Nanobody design against an LprI domain protein

The target is the lysozyme inhibitor LprI N-terminal domain-containing protein from Proteobacteria bacterium SG_bin9.

Target sequence: MIAVITGALSVTTPALADCKADLAAVDTSFTETLKRLESVAKGTQAQKCAAYRSHVKIMINGYNVFMRCMSGHEQRENAGQMSDSIGDFNELIKRRCSR

Starting nanobody, numbered sequentially along the chain: QVQLQESGGGLVQAGGSLRVSCAASGRFNFPLTMAWFRQAPGKEREFLAAMDVDGSAYYGDSVRGRFTISRDYAKNSVDLQLDGLRPEDTAVYYCAATVFTRDPDDPKVFKYWGQGTQVTVSS

The predicted pose of the binder on its target:
Amino acid sequence: MIAVITGALSVTTPALADCKADLAAVDTSFTETLKRLESVAKGTQAQKCAAYRSHVKIMINGYNVFMRCMSGHEQRENAGQMSDSIGDFNELIKRRCSR
Amino acid sequence: QVQLQESGGGLVQAGGSLRVSCAASGRFNFPLTMAWFRQAPGKEREFLAAMDVDGSAYYGDSVRGRFTISRDYAKNSVDLQLDGLRPEDTAVYYCAATVFTRDPDDPKVFKYWGQGTQVTVSS
Repeated sequence: MIAVITGALSVTTPALADCKADLAAVDTSFTETLKRLESVAKGTQAQKCAAYRSHVKIMINGYNVFMRCMSGHEQRENAGQMSDSIGDFNELIKRRCSR
Repeated sequence: QVQLQESGGGLVQAGGSLRVSCAASGRFNFPLTMAWFRQAPGKEREFLAAMDVDGSAYYGDSVRGRFTISRDYAKNSVDLQLDGLRPEDTAVYYCAATVFTRDPDDPKVFKYWGQGTQVTVSS
């Protein structure tokens, strides 16, 4: 009798459980956001709005990292603060970046 | 949450100058509008200056020409250079911040506030 061998599909992915590195990358992303905002400070409204939208994408990624890498009270506090910040920037985009 | 910390207050002679600084710290929220207010005892909080999301500076009438706001985006900080100081400039100077507002001279629109730094101008 030959048993069906379920070959585990070896999925080579980035280290999904490397939460220390992912959390550090979130912090680095916010430093880079300040540089990006500075680089467009005298630019067009379109350039500023592209930077605001990029910042929102960075914050959404940070939220997802918190949901994966944190739990309990820490997760609720950090993910909540990020969600509030996303809301604030979405309002800025809505009011200053409408076309 | 954004935390604001003022520094640079102190005692200065009339006609002198002082630089007050406000450092914003926060892991996930970057206020794009920053402002300075002051409050003397028994008076309402007074608008001094703001830097809006577009990098434009706004000044209160009483300080126009004497005070200069500047911002360092890399440090996430805002400074107010106080020149030509008079005894009536004696007050607690407050840093305020929010992401966006249409009314940067209205203290009610600011989400974050520092604890204040005392500026005292002697005769």

However plausible they seem, all structures and binding effects here are computed, not measured.

Step 1. How does N29→S + D54→E, in CDR1 and CDR2, affect the starting nanobody? Prediction: The pair is predicted to impair binding. Originally, binder N29 hydrogen-bonds to target S85, and binder D54 forms a salt bridge with target R96. Serine is shorter and glutamate longer, so either could misalign a polar contact, but the variant has no reliable pose to confirm this.

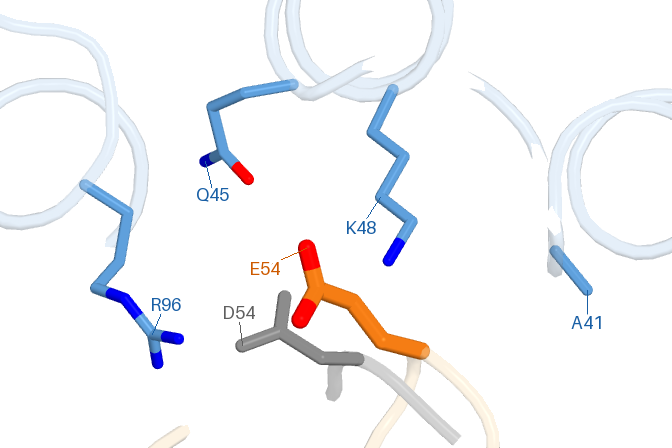
D54→E near target K48 and R96, overlaid on the earlier pose, with the old side chain gray, the new one orange and target residues blue. Here and below, any dashes link polar atoms that lie close in one sampled model; the text counts only contacts that most of the models share.

Step 2. What does V99→Q in CDR3 do? Prediction: The predicted effect is negative. Binder V99 rests against target D88 and F89, and with glutamine the nanobody cannot be placed confidently. A neutral amide may gain too little here to make up for valine's packing.

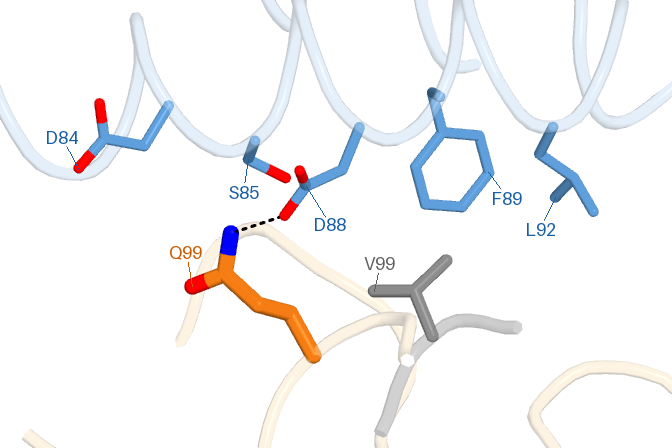
V99→Q beside target D88 and F89.

Step 3. What follows from F28→Y + D54→A? Prediction: These replacements are predicted to destabilize the complex. Binder F28 lies against target F30, F66 and M82, a nonpolar patch where a hydroxyl could be unwelcome. Alanine cannot keep the salt bridge to target R96. With the new pose uncertain, either could be responsible.

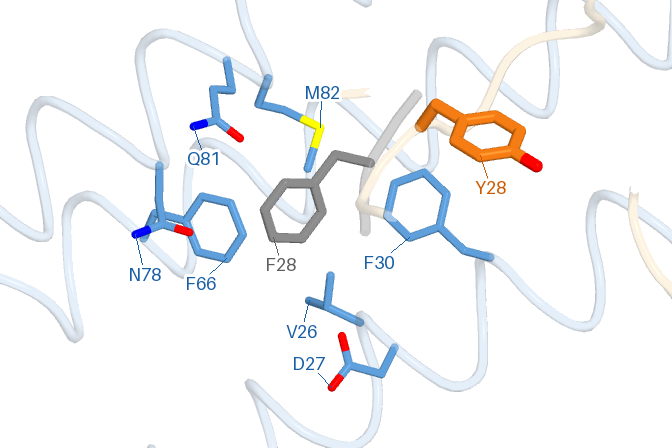
F28→Y near target F30, F66 and M82, overlaid on the earlier pose.

Step 4. How does D54→Y + V99→Y fare? Prediction: The two tyrosines are predicted to impair binding. One removes the charge facing target R96, and the other puts a large ring where valine meets target D88 and F89. Lost attraction or crowding is plausible, though no dependable structure emerges.

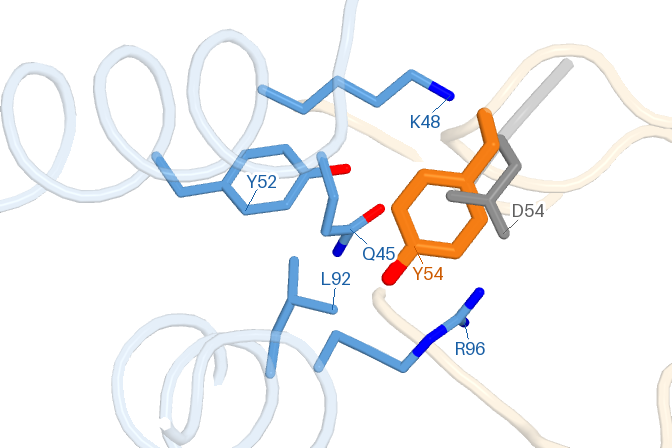
D54→Y near target K48, Y52 and R96, overlaid on the earlier pose.

Step 5. What is the effect of L32→Q + D54→W? Prediction: The predicted effect is negative, and the pose is unresolved. Binder L32 in CDR1 contacts the rings of target Y52 and F89, which may suit a polar amide less well. Tryptophan also gives up the salt bridge to target R96.

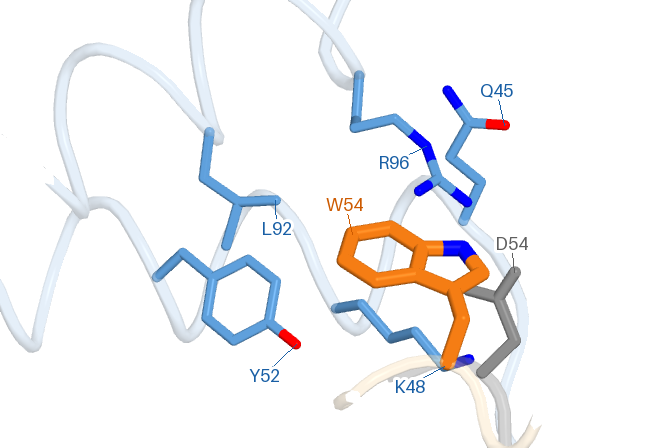
D54→W beside target K48, Y52 and R96.

Step 6. What happens with N29→R + V53→W? Prediction: The combination is predicted to destabilize the complex. Much larger side chains replace the asparagine bonded to target S85 and the CDR2 valine touching target L92. They may fit poorly, but the model is too uncertain to locate the problem.

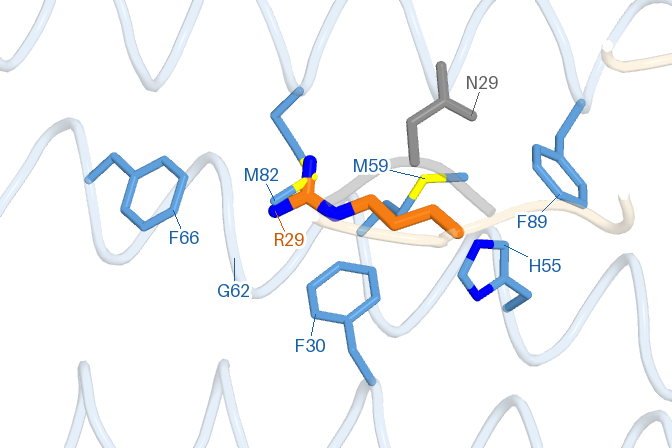
N29→R near target F30, M59 and F89, overlaid on the earlier pose.

Step 7. How does R27→Q + D54→E compare with the parent sequence? Prediction: It is predicted to impair binding. Glutamine removes the CDR1 charge that pairs with target D27, while glutamate lengthens the acid facing target R96. Both salt bridges are therefore at risk, although no trustworthy pose shows their fate.

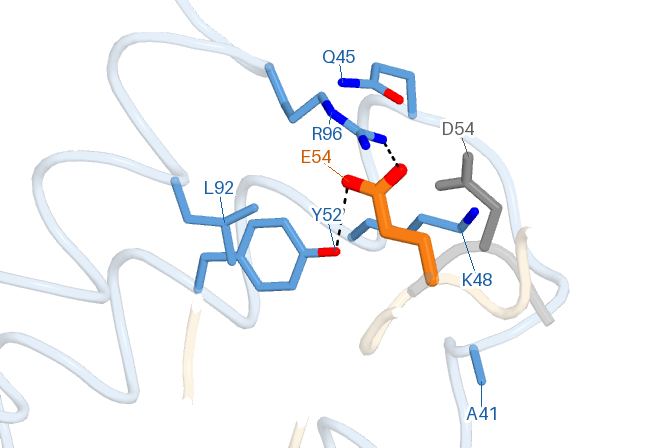
D54→E beside target K48, Y52 and R96.

Step 8. What comes of F30→Y + V53→A? Prediction: The predicted effect is negative. Binder F30 in CDR1 touches target L34, and binder V53 touches target L92. Adding a hydroxyl to one and trimming the other could weaken nonpolar packing, but the variant's placement is uncertain. The starting nanobody remains the parent sequence.

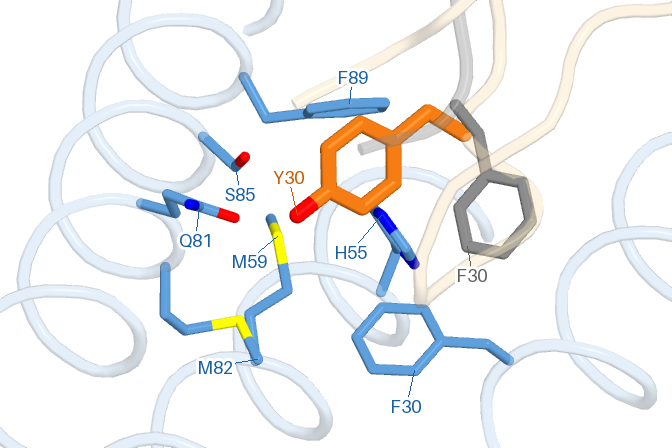
F30→Y near target F30, M59 and F89, overlaid on the earlier pose.

Step 9. What does N29→Y + V53→I do? Prediction: The pair is predicted to improve binding and is carried forward. Where asparagine bonded to target S85, binder Y29 lies along target Q81, D84, S85 and D88, hydrogen-bonding to D88. Binder I53 keeps target L92 and adds Y52 and F89. The pose shifts, costing some contacts at binder L32, V99 and F100 but letting the backbone of binder R27 and F28 bond to target Q81. Broader packing probably helps, though the credit cannot be divided.

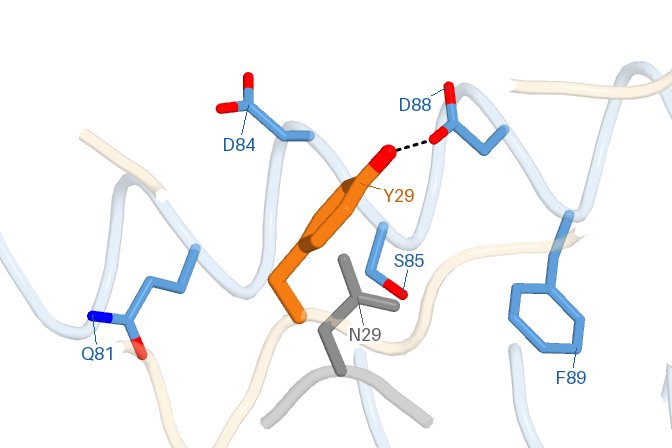
N29→Y beside target Q81, D84, S85 and D88.

Step 10. How does Y29→F affect the parent sequence? Prediction: It is predicted to destabilize the complex. Binder F29 loses tyrosine's contacts along the target helix, including the hydrogen bond to D88, and only grazes target F30. The pose moves, and binder R27 loses its backbone bond to target Q81. Since only a hydroxyl is removed, that group probably anchors the ring.

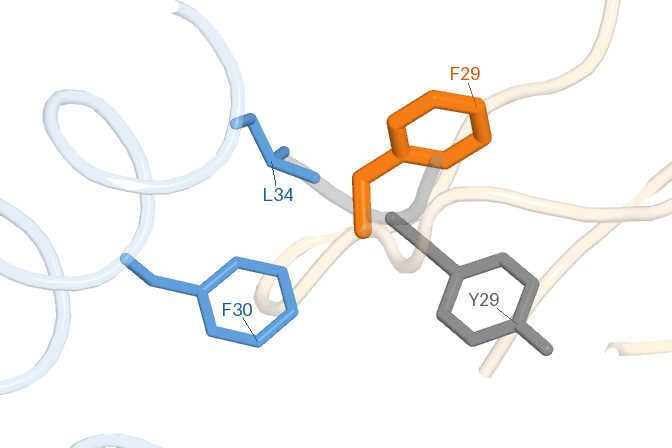
Y29→F near target F30 and L34, with the old binder overlaid on the new pose.

Step 11. What is the effect of Y29→S? Prediction: The predicted effect is negative. Binder S29 also leaves tyrosine's site and merely brushes target F30. Both backbone bonds to target Q81 disappear, although binder K111 gains a salt bridge with target D88. Together with step 10, this suggests that the position needs both the ring's reach and its hydroxyl.

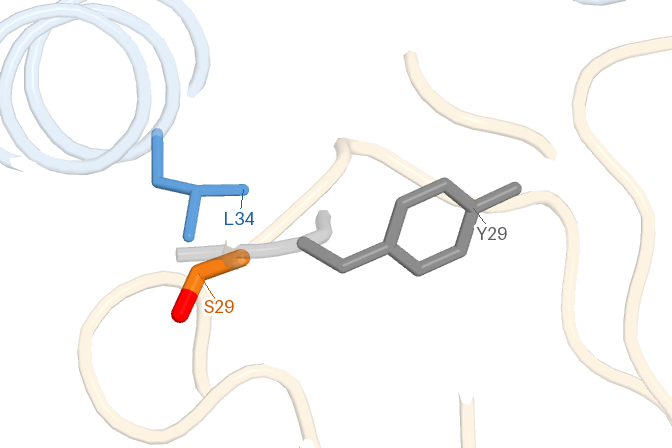
Y29→S near target L34, with the old binder overlaid on the new pose.

Step 12. What follows from V99→K? Prediction: Lysine is predicted to improve binding greatly and joins the parent sequence. Both old and new side chains lie against target D88, so the contacts do not explain the size of the gain. No salt bridge appears, but a positive charge may suit this acidic neighbor. Glutamine, tried on the starting nanobody in step 2, lacks that charge.

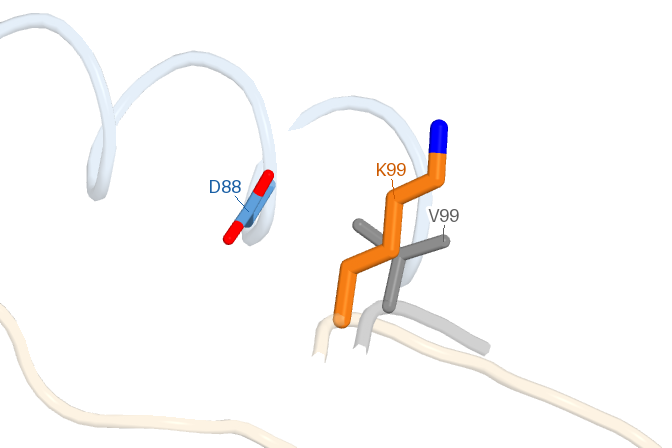
V99→K beside target D88.

Step 13. How does F28→I + G55→S fare? Prediction: The pair is predicted to impair binding severely. Binder F28 contacts target F30, F66, N78 and M82 and bonds through its backbone to Q81, whereas I28 holds no lasting contact. Binder S55 in CDR2 only skims target E38 and A41, and the pose shifts. Losing the aromatic anchor is the likelier cause, though neither replacement is tested alone.

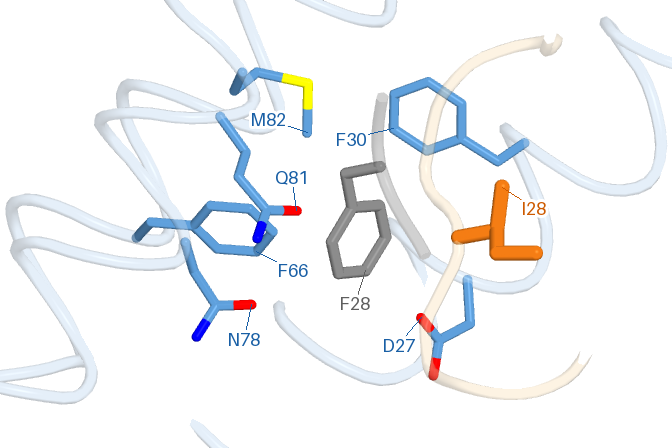
F28→I near target F30, F66, N78 and M82.

Step 14. What happens with G55→R? Prediction: The predicted effect is neutral, so the parent sequence stays. Glycine has no stable contact, while binder R55 reaches target E38 and A41 and forms a salt bridge with E38. Meanwhile, binder F30 loses target F89. That loss, or the cost of taking charged groups out of water, may cancel the gain.

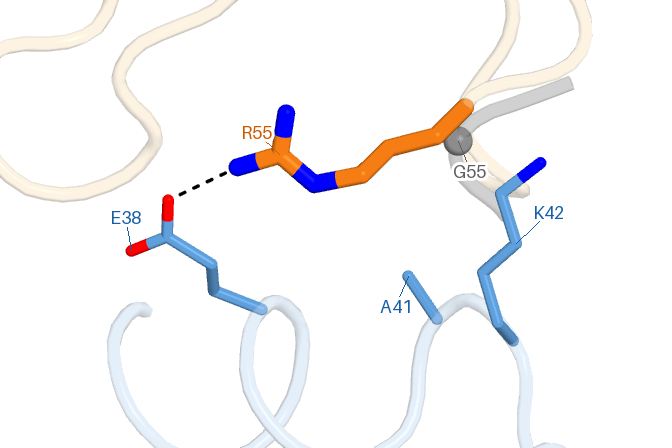
G55→R beside target E38, A41 and K42.

Step 15. What comes of F30→L + G55→L? Prediction: The two leucines are predicted to stabilize the complex, and both are kept. Binder L30 retains phenylalanine's contact with target F89 but gives up L34. Binder L55 adds a contact with target A41 that glycine lacked. Covering this small nonpolar residue may help, but either replacement could supply the gain.

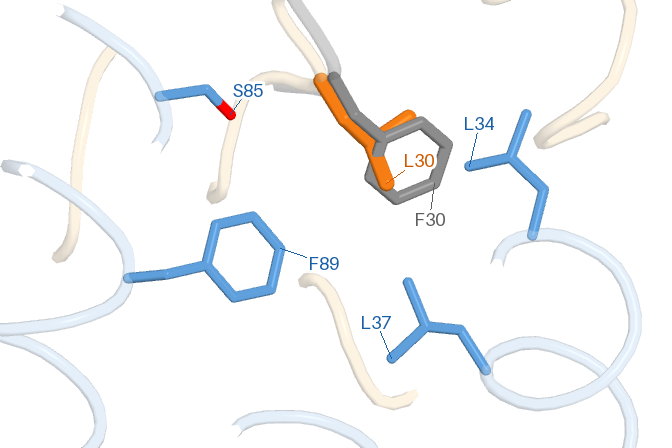
F30→L near target L34, L37 and F89.

Step 16. What does G26→R + F100→Q do? Prediction: The predicted effect is strongly negative. In CDR1, binder G26 hardly reaches target Q81, while R26 rests on it and bonds to its backbone. In CDR3, binder F100 lies against target R95 and R96, but Q100 makes no persistent contact. The pose shifts, and binder R27 loses target F30 and T31. The missing ring, a displaced CDR1 or both could be responsible.

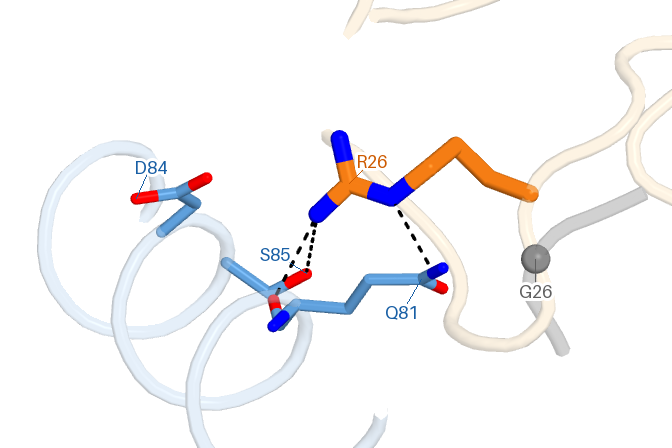
G26→R beside target Q81, D84 and S85.

The best design comes from step 15 and carries N29→Y + F30→L + V53→I + G55→L + V99→K. It has a confidently modelled interface and is predicted to bind far better than the starting nanobody.

Final sequence: QVQLQESGGGLVQAGGSLRVSCAASGRFYLPLTMAWFRQAPGKEREFLAAMDIDLSAYYGDSVRGRFTISRDYAKNSVDLQLDGLRPEDTAVYYCAATKFTRDPDDPKVFKYWGQGTQVTVSS

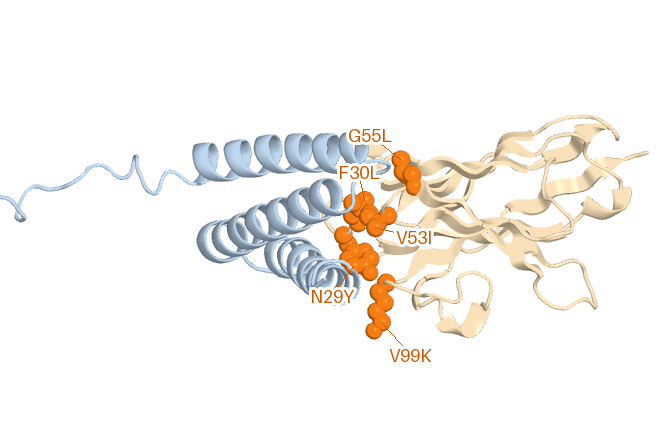
The final complex, with the target pale blue, the binder pale orange and side chains that differ from the start as orange spheres.

Against this largely helical site, the predictions favor a CDR1 anchored by two rings: binder F28 on target F30, F66 and M82, and binder Y29 hydrogen-bonded to target D88. Beside them, binder R27 pairs with target D27. Medium-sized nonpolar side chains at binder positions 30, 32 and 53 gather around target F89, while binder L55 covers target A41 and framework Y73 meets target L37 and E38.

The target's basic residues take acids and a ring: binder D52 pairs with R96, binder D54 with K48 and R96, and binder F100 lies on R95 and R96. Lysine is favored at binder position 99, although it is not among the final model's main contacts.

The predictions argue against phenylalanine or serine at binder position 29 and glutamine at 99, and show no benefit from arginine at 55. Replacing binder F28, D54 or F100 also looks risky, though each is changed only alongside another residue.